Side-chain edits in a minibinder against a bacterial carboxymuconolactone decarboxylase-like protein

The starting design is a 65-residue, three-helix minibinder that sits against a helical surface of a bacterial carboxymuconolactone decarboxylase-like domain-containing protein.

Target sequence: MSFIDTPDRHAYALYIRPLLFLLRRKTGHLSEAVRLWGRVPSAFLGFLWMWRSLDRRASPVDARLRALIRTRISQLDVCAFCIDLNGSRALELGVAQDKLLALAGFAGSPLFDEAEKAALTFAETITITGRKVDAGLMARLKQHYSDDAIVELAALIAHQNLSAKFNGALGVQL

Starting design: DREAERFTEEYVDDAKAYFEEEGRDPSPAKLERVRALVREALAAGKNGDISRMFLTLFDLFDAVQ

Predicted complex (target, then binder):
Amino acid sequence: MSFIDTPDRHAYALYIRPLLFLLRRKTGHLSEAVRLWGRVPSAFLGFLWMWRSLDRRASPVDARLRALIRTRISQLDVCAFCIDLNGSRALELGVAQDKLLALAGFAGSPLFDEAEKAALTFAETITITGRKVDAGLMARLKQHYSDDAIVELAALIAHQNLSAKFNGALGVQL
Amino acid sequence: DREAERFTEEYVDDAKAYFEEEGRDPSPAKLERVRALVREALAAGKNGDISRMFLTLFDLFDAVQ
Repeated sequence: MSFIDTPDRHAYALYIRPLLFLLRRKTGHLSEAVRLWGRVPSAFLGFLWMWRSLDRRASPVDARLRALIRTRISQLDVCAFCIDLNGSRALELGVAQDKLLALAGFAGSPLFDEAEKAALTFAETITITGRKVDAGLMARLKQHYSDDAIVELAALIAHQNLSAKFNGALGVQL
Repeated sequence: DREAERFTEEYVDDAKAYFEEEGRDPSPAKLERVRALVREALAAGKNGDISRMFLTLFDLFDAVQ
């Protein structure tokens, strides 16, 4: 259970209620994360809009790679809810289960290509306290990604960290 | 969709009460705009038109300020 109570009958702001209605209908329930985000409704809309924007069809970053990156960050930030959500999304997009299981060891795995390894290293470097993106890592990224794609990766990585840290701070469970 | 229409009518009633508690007179035109926005947001979300859903929710935010 989360550290903040999430009662069924919380008095949410009017404008967020249609979204909560839709989410409840889609999944059959409101998760702890959604119930907590609903307490900061304008921020919640912004968070979801950013997620939708980063997950757009025209993204220069492949959808499978985005799901793998989000899953790896979820693992590093120890967010069980995030791991389940993003890992399931990766499987839905066609990531093989053995590839997903190898994700924590991606650097030494033949299941990941060099572009994927560079992006996942970027995600780890940003996520792990005390590590710094340096010119060498950036040069490695530029071998595989346009400047626009690198900016998209940075935004995606920051956004997933926001989600995982919000959940961790409030003790969100599955 | 009966559940969505029930939600919409309950929402409009709640919005009216909210405006009245704030000392604001909710004109029939304002309540009809609120009703239309709720219906549009729910329809967009149901149909998978996520961009329209969010843009409509931002309009609803402004409408109930």

Binder helix 1 runs along target L14, R17, P18 and F21, with acidic side chains pairing with target R17 and R25. Helix 2 contributes L42, while helix 3 stretches from target W49 and R52 to target L14 and Y15. All structures and binding effects here are computed, with none measured experimentally. Each trial is compared with the reference, meaning the best design so far, and residues belong to the binder unless marked as the target's.

Trial 1. F61->K replaces a helix 3 phenylalanine that rests on target Y15. The edit is predicted to strengthen binding and enters the reference. Lysine still lies against target Y15, so its flexible chain may supply enough packing while its charged tip stays in water.

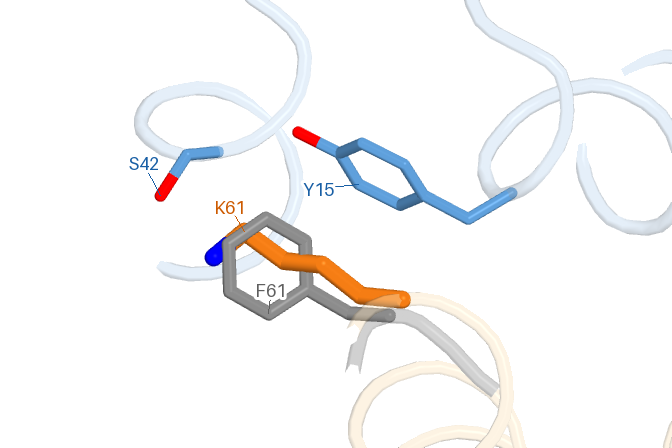
F61->K beside target Y15 and S42, with the old side chain gray, the new one orange and target residues blue. Dashes in these pictures mark polar contacts in a single prediction; the text goes by what most predictions agree on, which may be fewer bonds.

Trial 2. E3->R, K46->N and K61->H come together. E3 contacts target F21 and forms a salt bridge with target R25, K46 grazes target L22, and K61 meets target Y15. Computed binding goes down. R3 only brushes target F21, N46 remains peripheral, and H61 keeps the tyrosine contact. Reversing a charge beside a target arginine is a plausible cause, though it is not tested alone.

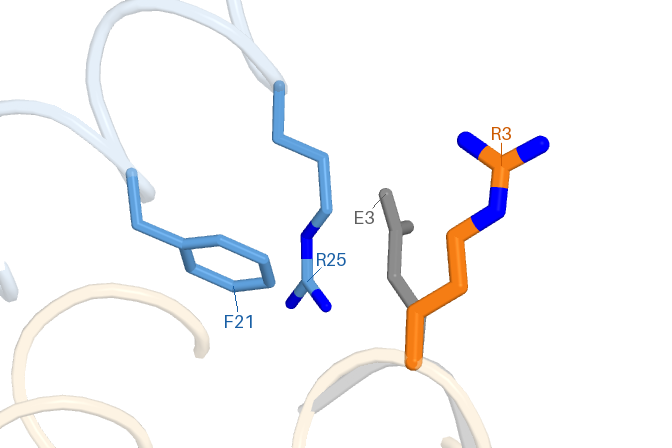
E3->R with target F21 and R25.

Trial 3. F7->E puts an acid in place of the helix 1 ring that covers target R17, P18 and F21. The result is a predicted loss. Glutamate reaches only target F21, and nearby E3 and A4 lose some packing too. A broad, nonpolar ring seems better able to span this patch.

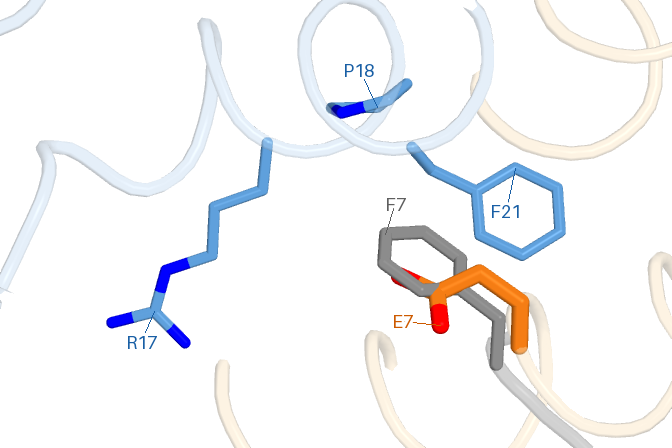
F7->E with target R17, P18 and F21.

Trial 4. The edits are A4->D, A17->E and I50->L. A4 touches target F21, A17 has no consistent partner, and I50 leans on target R52. Computed binding is about the same, so the reference stays. D4 gains a salt bridge to target R25, E17 stays out of contact and L50 keeps target R52, while M53 loses target L22. The new bridge may add little because D1 and E3 already pair with that arginine.

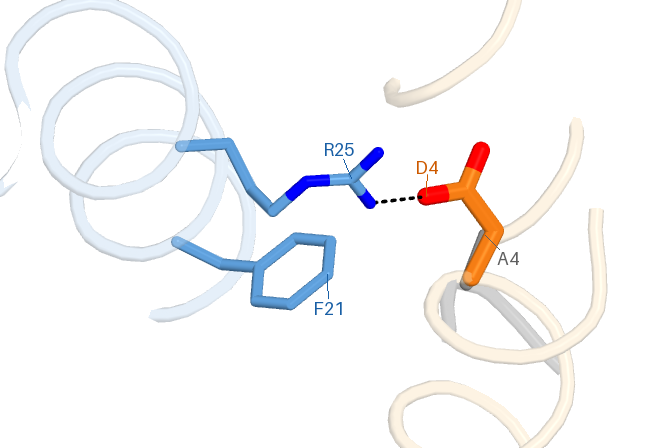
A4->D near target F21 and R25.

Trial 5. S51->D changes a helix 3 serine that, in the current reference, only skims target W49. Computed binding goes up, and D51 is carried forward. The aspartate settles against target W49 and forms a salt bridge with target R52, and V64 picks up target Y15. Complementing the arginine's charge is the likely benefit.

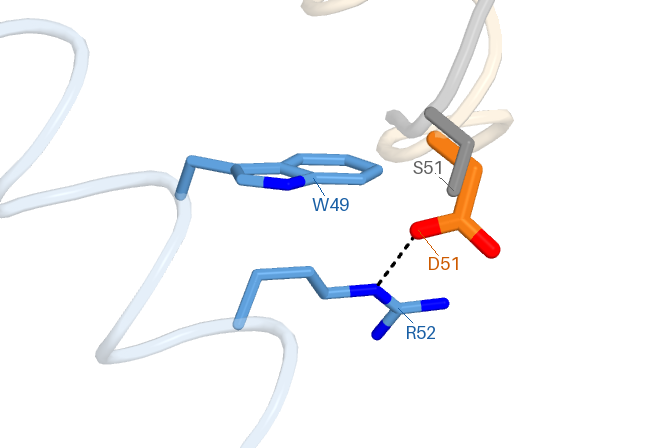
S51->D beside target W49 and R52.

Trial 6. D1->S and E3->D alter the two acids paired with target R25, while F54->H alters a helix 3 ring lying on target L45, L48 and W49. The set is predicted to weaken binding. S1 gives up its salt bridge, D3 keeps one, and H54 retains the same neighbors, but D51 separates from target R52 and M53 and F58 lose packing. Either the missing charge pairs or a polar ring on a hydrophobic patch could be responsible.

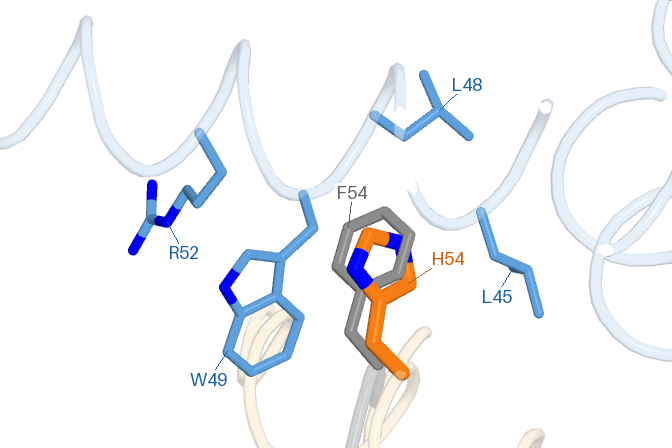
F54->H among target L45, L48, W49 and R52.

Trial 7. This combines F7->V, Y18->F and L42->W. F7 spans target R17, P18 and F21, Y18 touches target L14, and L42 sits on target P18, F21 and L22. The predicted loss is large. F18 keeps its partner, but V7 holds only target F21 and W42 no longer reaches target P18. Poorer packing around that proline is a reasonable explanation, although the edits cannot be separated.

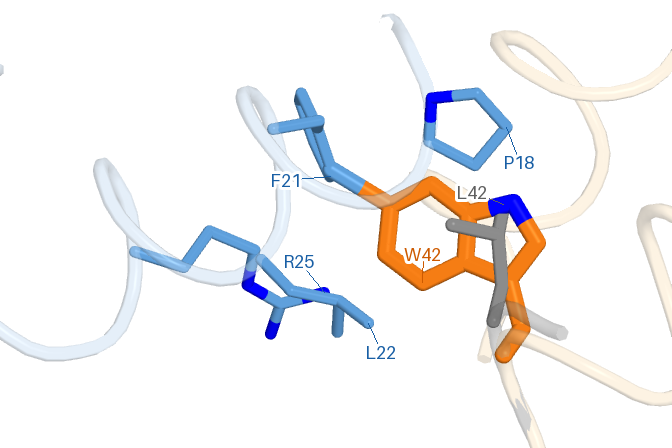
L42->W with target P18, F21, L22 and R25.

Trial 8. D51->M, L60->I and K61->L all fall on helix 3. D51 engages target W49 and R52, L60 covers target Y15 and P18, and K61 rests on target Y15. Computed binding drops sharply. M51 keeps the tryptophan contact without the salt bridge, I60 loses the proline, and L61 stays on the tyrosine. Both the removed charges and isoleucine's branching near the backbone may contribute.

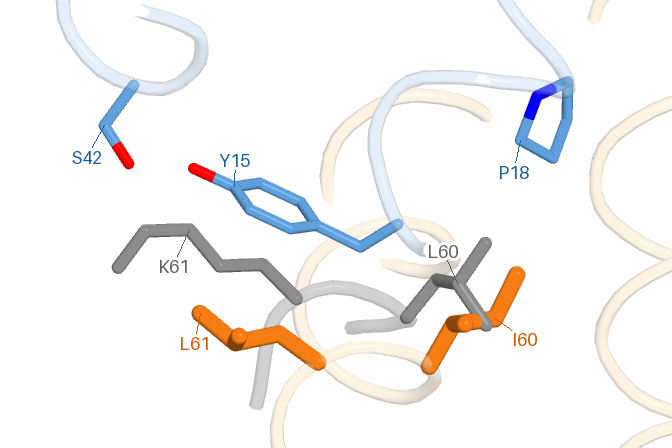
L60->I and K61->L near target Y15, P18 and S42.

Trial 9. Here the edits are Y11->L, L42->I and K61->F. Y11, on helix 1, lies against target L14, R17 and P18 and hydrogen-bonds to the backbone of target L14. L42 contacts target P18, F21 and L22, and K61 contacts target Y15. Predicted binding hardly moves, and the edits are not kept. L11 preserves the packing without the hydrogen bond, I42 retains only target F21, and F61 stays on target Y15. The contacts do not explain why these losses are tolerated.

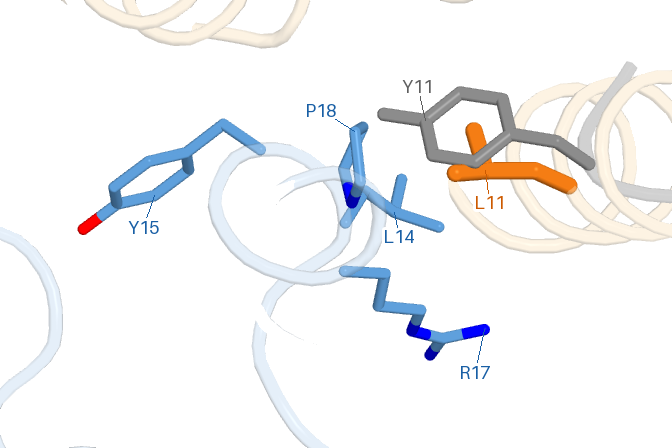
Y11->L with target L14, Y15, R17 and P18.

Trial 10. F7->E, V38->F and F54->L place an edit on each helix. F7 covers target R17, P18 and F21, V38 just reaches target P18, and F54 meets target L45, L48 and W49. Computed binding is roughly level, leaving the reference in place. E7 again holds only target F21 and L54 lets go of target L45, but F38 and A41 now press on target P18. Packing from helix 2 may make up for the ring removed from helix 1.

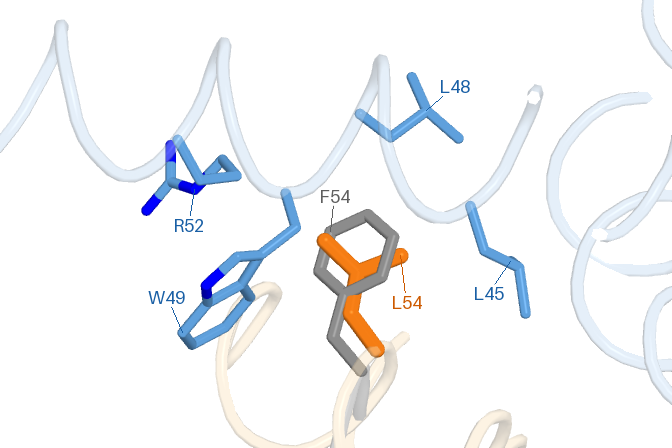
F54->L facing target L45, L48, W49 and R52.

Trial 11. D51->Q, L57->W and K61->L are made together on helix 3. D51 contacts target W49 and R52, L57 sits on target P18, and K61 touches target Y15. Binding is predicted to weaken greatly. The binder cannot be placed reliably, so the new contacts are unknown. Tryptophan may be too bulky for the middle of the interface, but that is a guess.

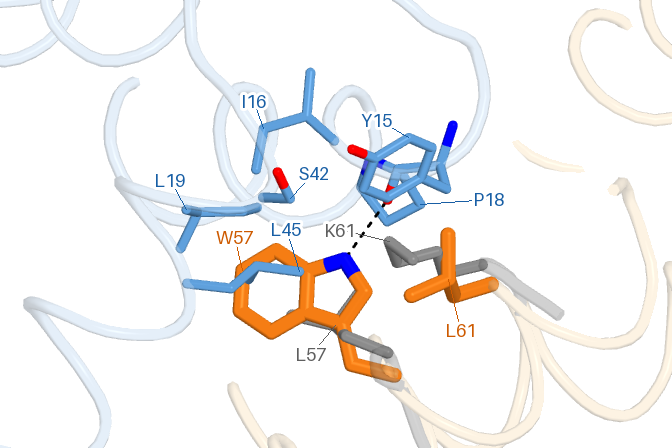
L57->W and K61->L with target Y15, I16, P18, L19, S42 and L45.

Trial 12. K61->F, on its own, returns the lysine on target Y15 to the starting residue. This brings a large predicted loss. F61 still contacts target Y15 and L57 adds target L19, so the contacts offer no clear cause. The direction agrees with trial 1, and it suggests that the accompanying edits in trial 9 offset or altered the effect of this ring.

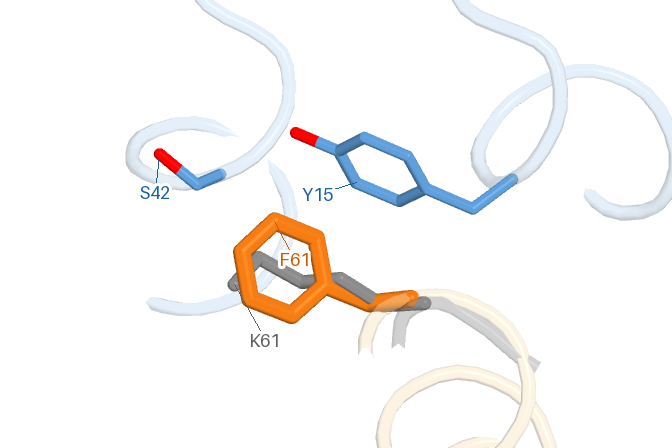
K61->F beside target Y15 and S42.

Trial 13. The edits are K46->M, F54->L and K61->M. K46, on helix 2, grazes target L22, F54 covers target L45, L48 and W49, and K61 lies on target Y15. The outcome is a predicted gain, and all three enter the reference. M46 lightly touches target L22 and R25, L54 keeps target L48 and W49, and M61 keeps the tyrosine. Removing a positive charge near target R25 could help, as could a better fit at 54 or 61, but no single edit can take the credit.

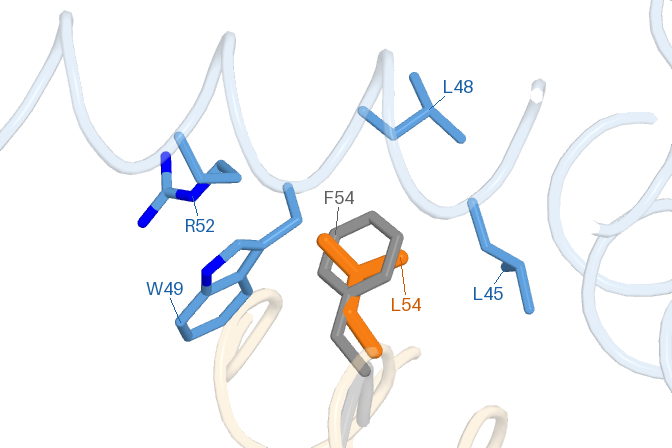
F54->L alongside target L45, L48, W49 and R52.

Trial 14. Y11->F, Y18->S and Q65->H come as a set. Y11 has its hydrogen bond and its packing against target L14, R17 and P18, Y18 rests on target L14, and the terminal Q65 has no lasting contact. Computed binding is essentially unchanged, and the reference stands. F11 loses the hydrogen bond and target R17, S18 only brushes target L14, and H65 remains free. As in trial 9, the Y11 hydroxyl appears dispensable.

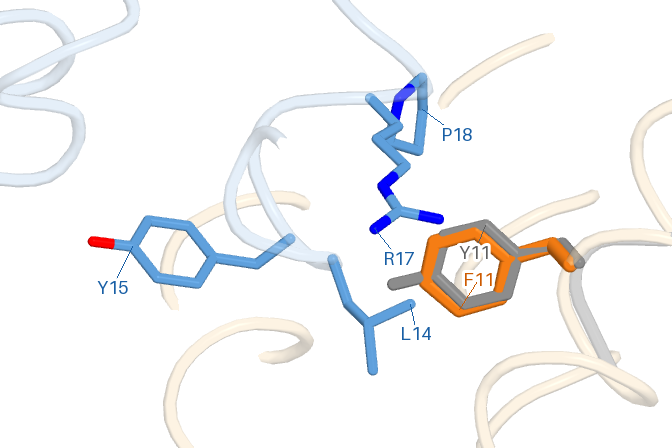
Y11->F near target L14, Y15, R17 and P18.

Trial 15. F58->L replaces a helix 3 ring that lies across target L45 and W49. Computed binding falls. Leucine makes only marginal contact with target L45, and D51 also comes off target W49, although some contacts form elsewhere. The position probably needs phenylalanine's reach and flat surface.

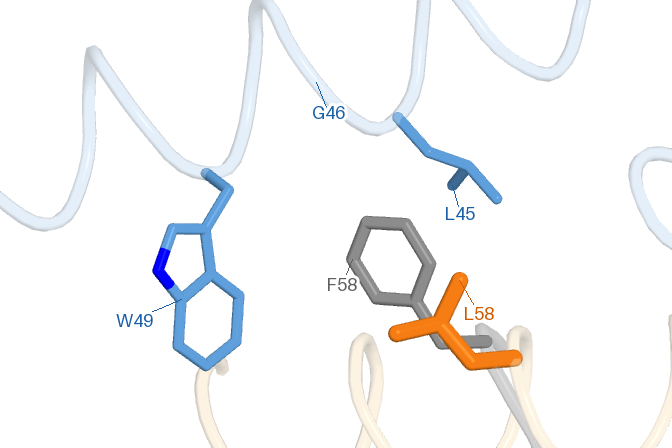
F58->L with target L45, G46 and W49.

Trial 16. M61->D swaps the methionine on target Y15 for a short acid. The edit is predicted to weaken binding. D61 still touches the tyrosine, but V64 loses it and F58 loses target W49. Since both lysine and methionine are accommodated here, a long, flexible chain may seat helix 3 better.

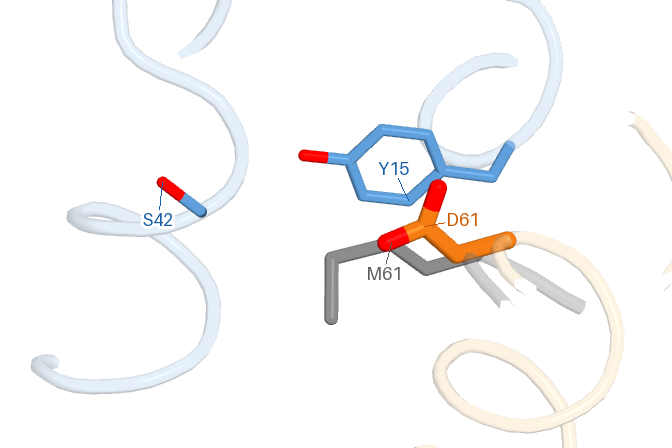
M61->D beside target Y15 and S42.

Trial 17. F7->L exchanges the ring over target R17, P18 and F21 for an aliphatic side chain. Computed binding goes down steeply. Like glutamate and valine, leucine reaches only target F21, and V64 also loses target L14. Hydrophobicity alone appears insufficient without the breadth of the ring.

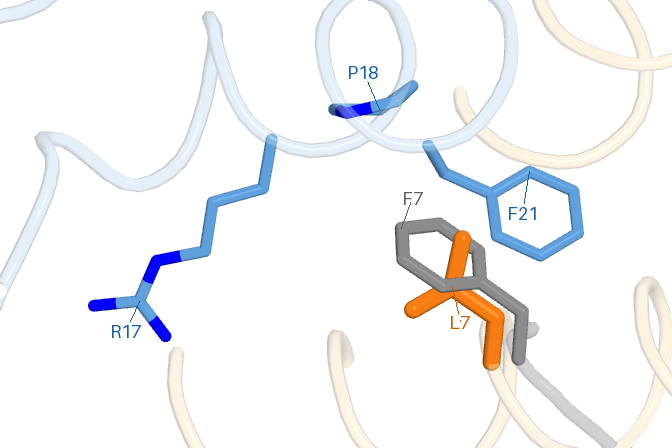
F7->L facing target R17, P18 and F21.

Trial 18. D51->S restores serine where aspartate touches target W49 and pairs with target R52. Predicted binding stays about level, so D51 remains. Serine now packs against the tryptophan and hydrogen-bonds to the arginine. It had neither interaction firmly going into trial 5, which may explain why aspartate was an advantage there.

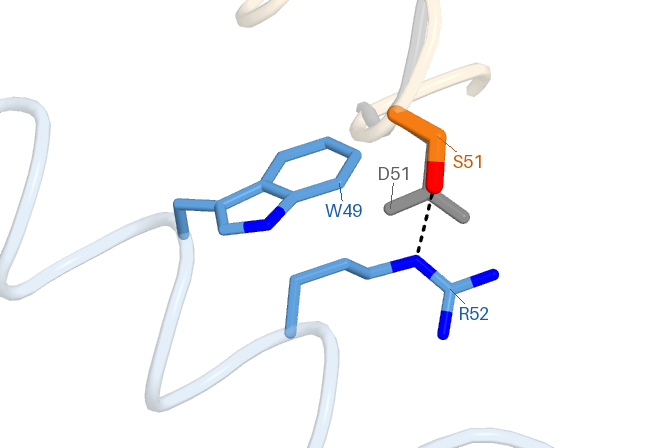
D51->S with target W49 and R52.

The best design overall is the one from trial 13. It differs from the start by K46->M, S51->D, F54->L and F61->M, and it is predicted to bind much more strongly, with a confidently modelled interface.

Final design: DREAERFTEEYVDDAKAYFEEEGRDPSPAKLERVRALVREALAAGMNGDIDRMLLTLFDLMDAVQ

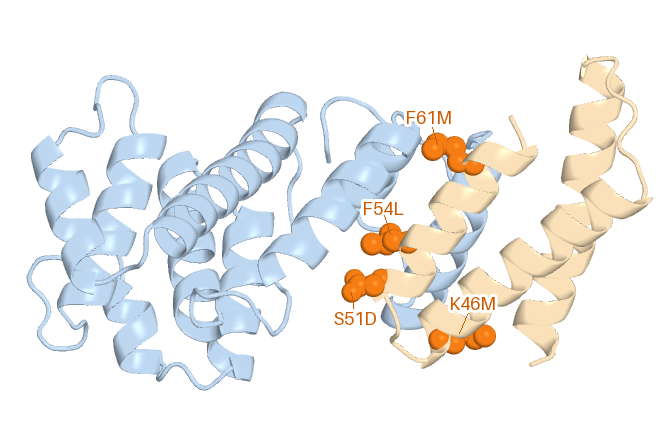
The final complex, with the target pale blue, the binder pale orange and side chains that differ from the start as orange spheres.

For this target, the predictions favor broad hydrophobic cover over target P18 and F21. F7 provides it, and smaller residues there fare poorly except in one combination that adds a ring at 38. L42, L57 and L60 complete the packing around the proline, though none is tested alone. On the patch formed by target L45, L48 and W49, phenylalanine is preferred to leucine at 58, while either can serve at 54. Beside target Y15, position 61 does best with a long, flexible lysine or methionine, whereas aspartate and, in most settings, phenylalanine are disfavored.

Around this core, the favored design meets the target's arginines with acids: D1 and E3 at target R25, D14 at target R17, and D51 at target R52, where a hydrogen-bonding serine can also serve. Position 11 seems to tolerate nonpolar replacements that keep its packing. On the weaker evidence of combined edits, the predictions also argue against a positive charge at 3, histidine at 54, and tryptophan at 42 or 57.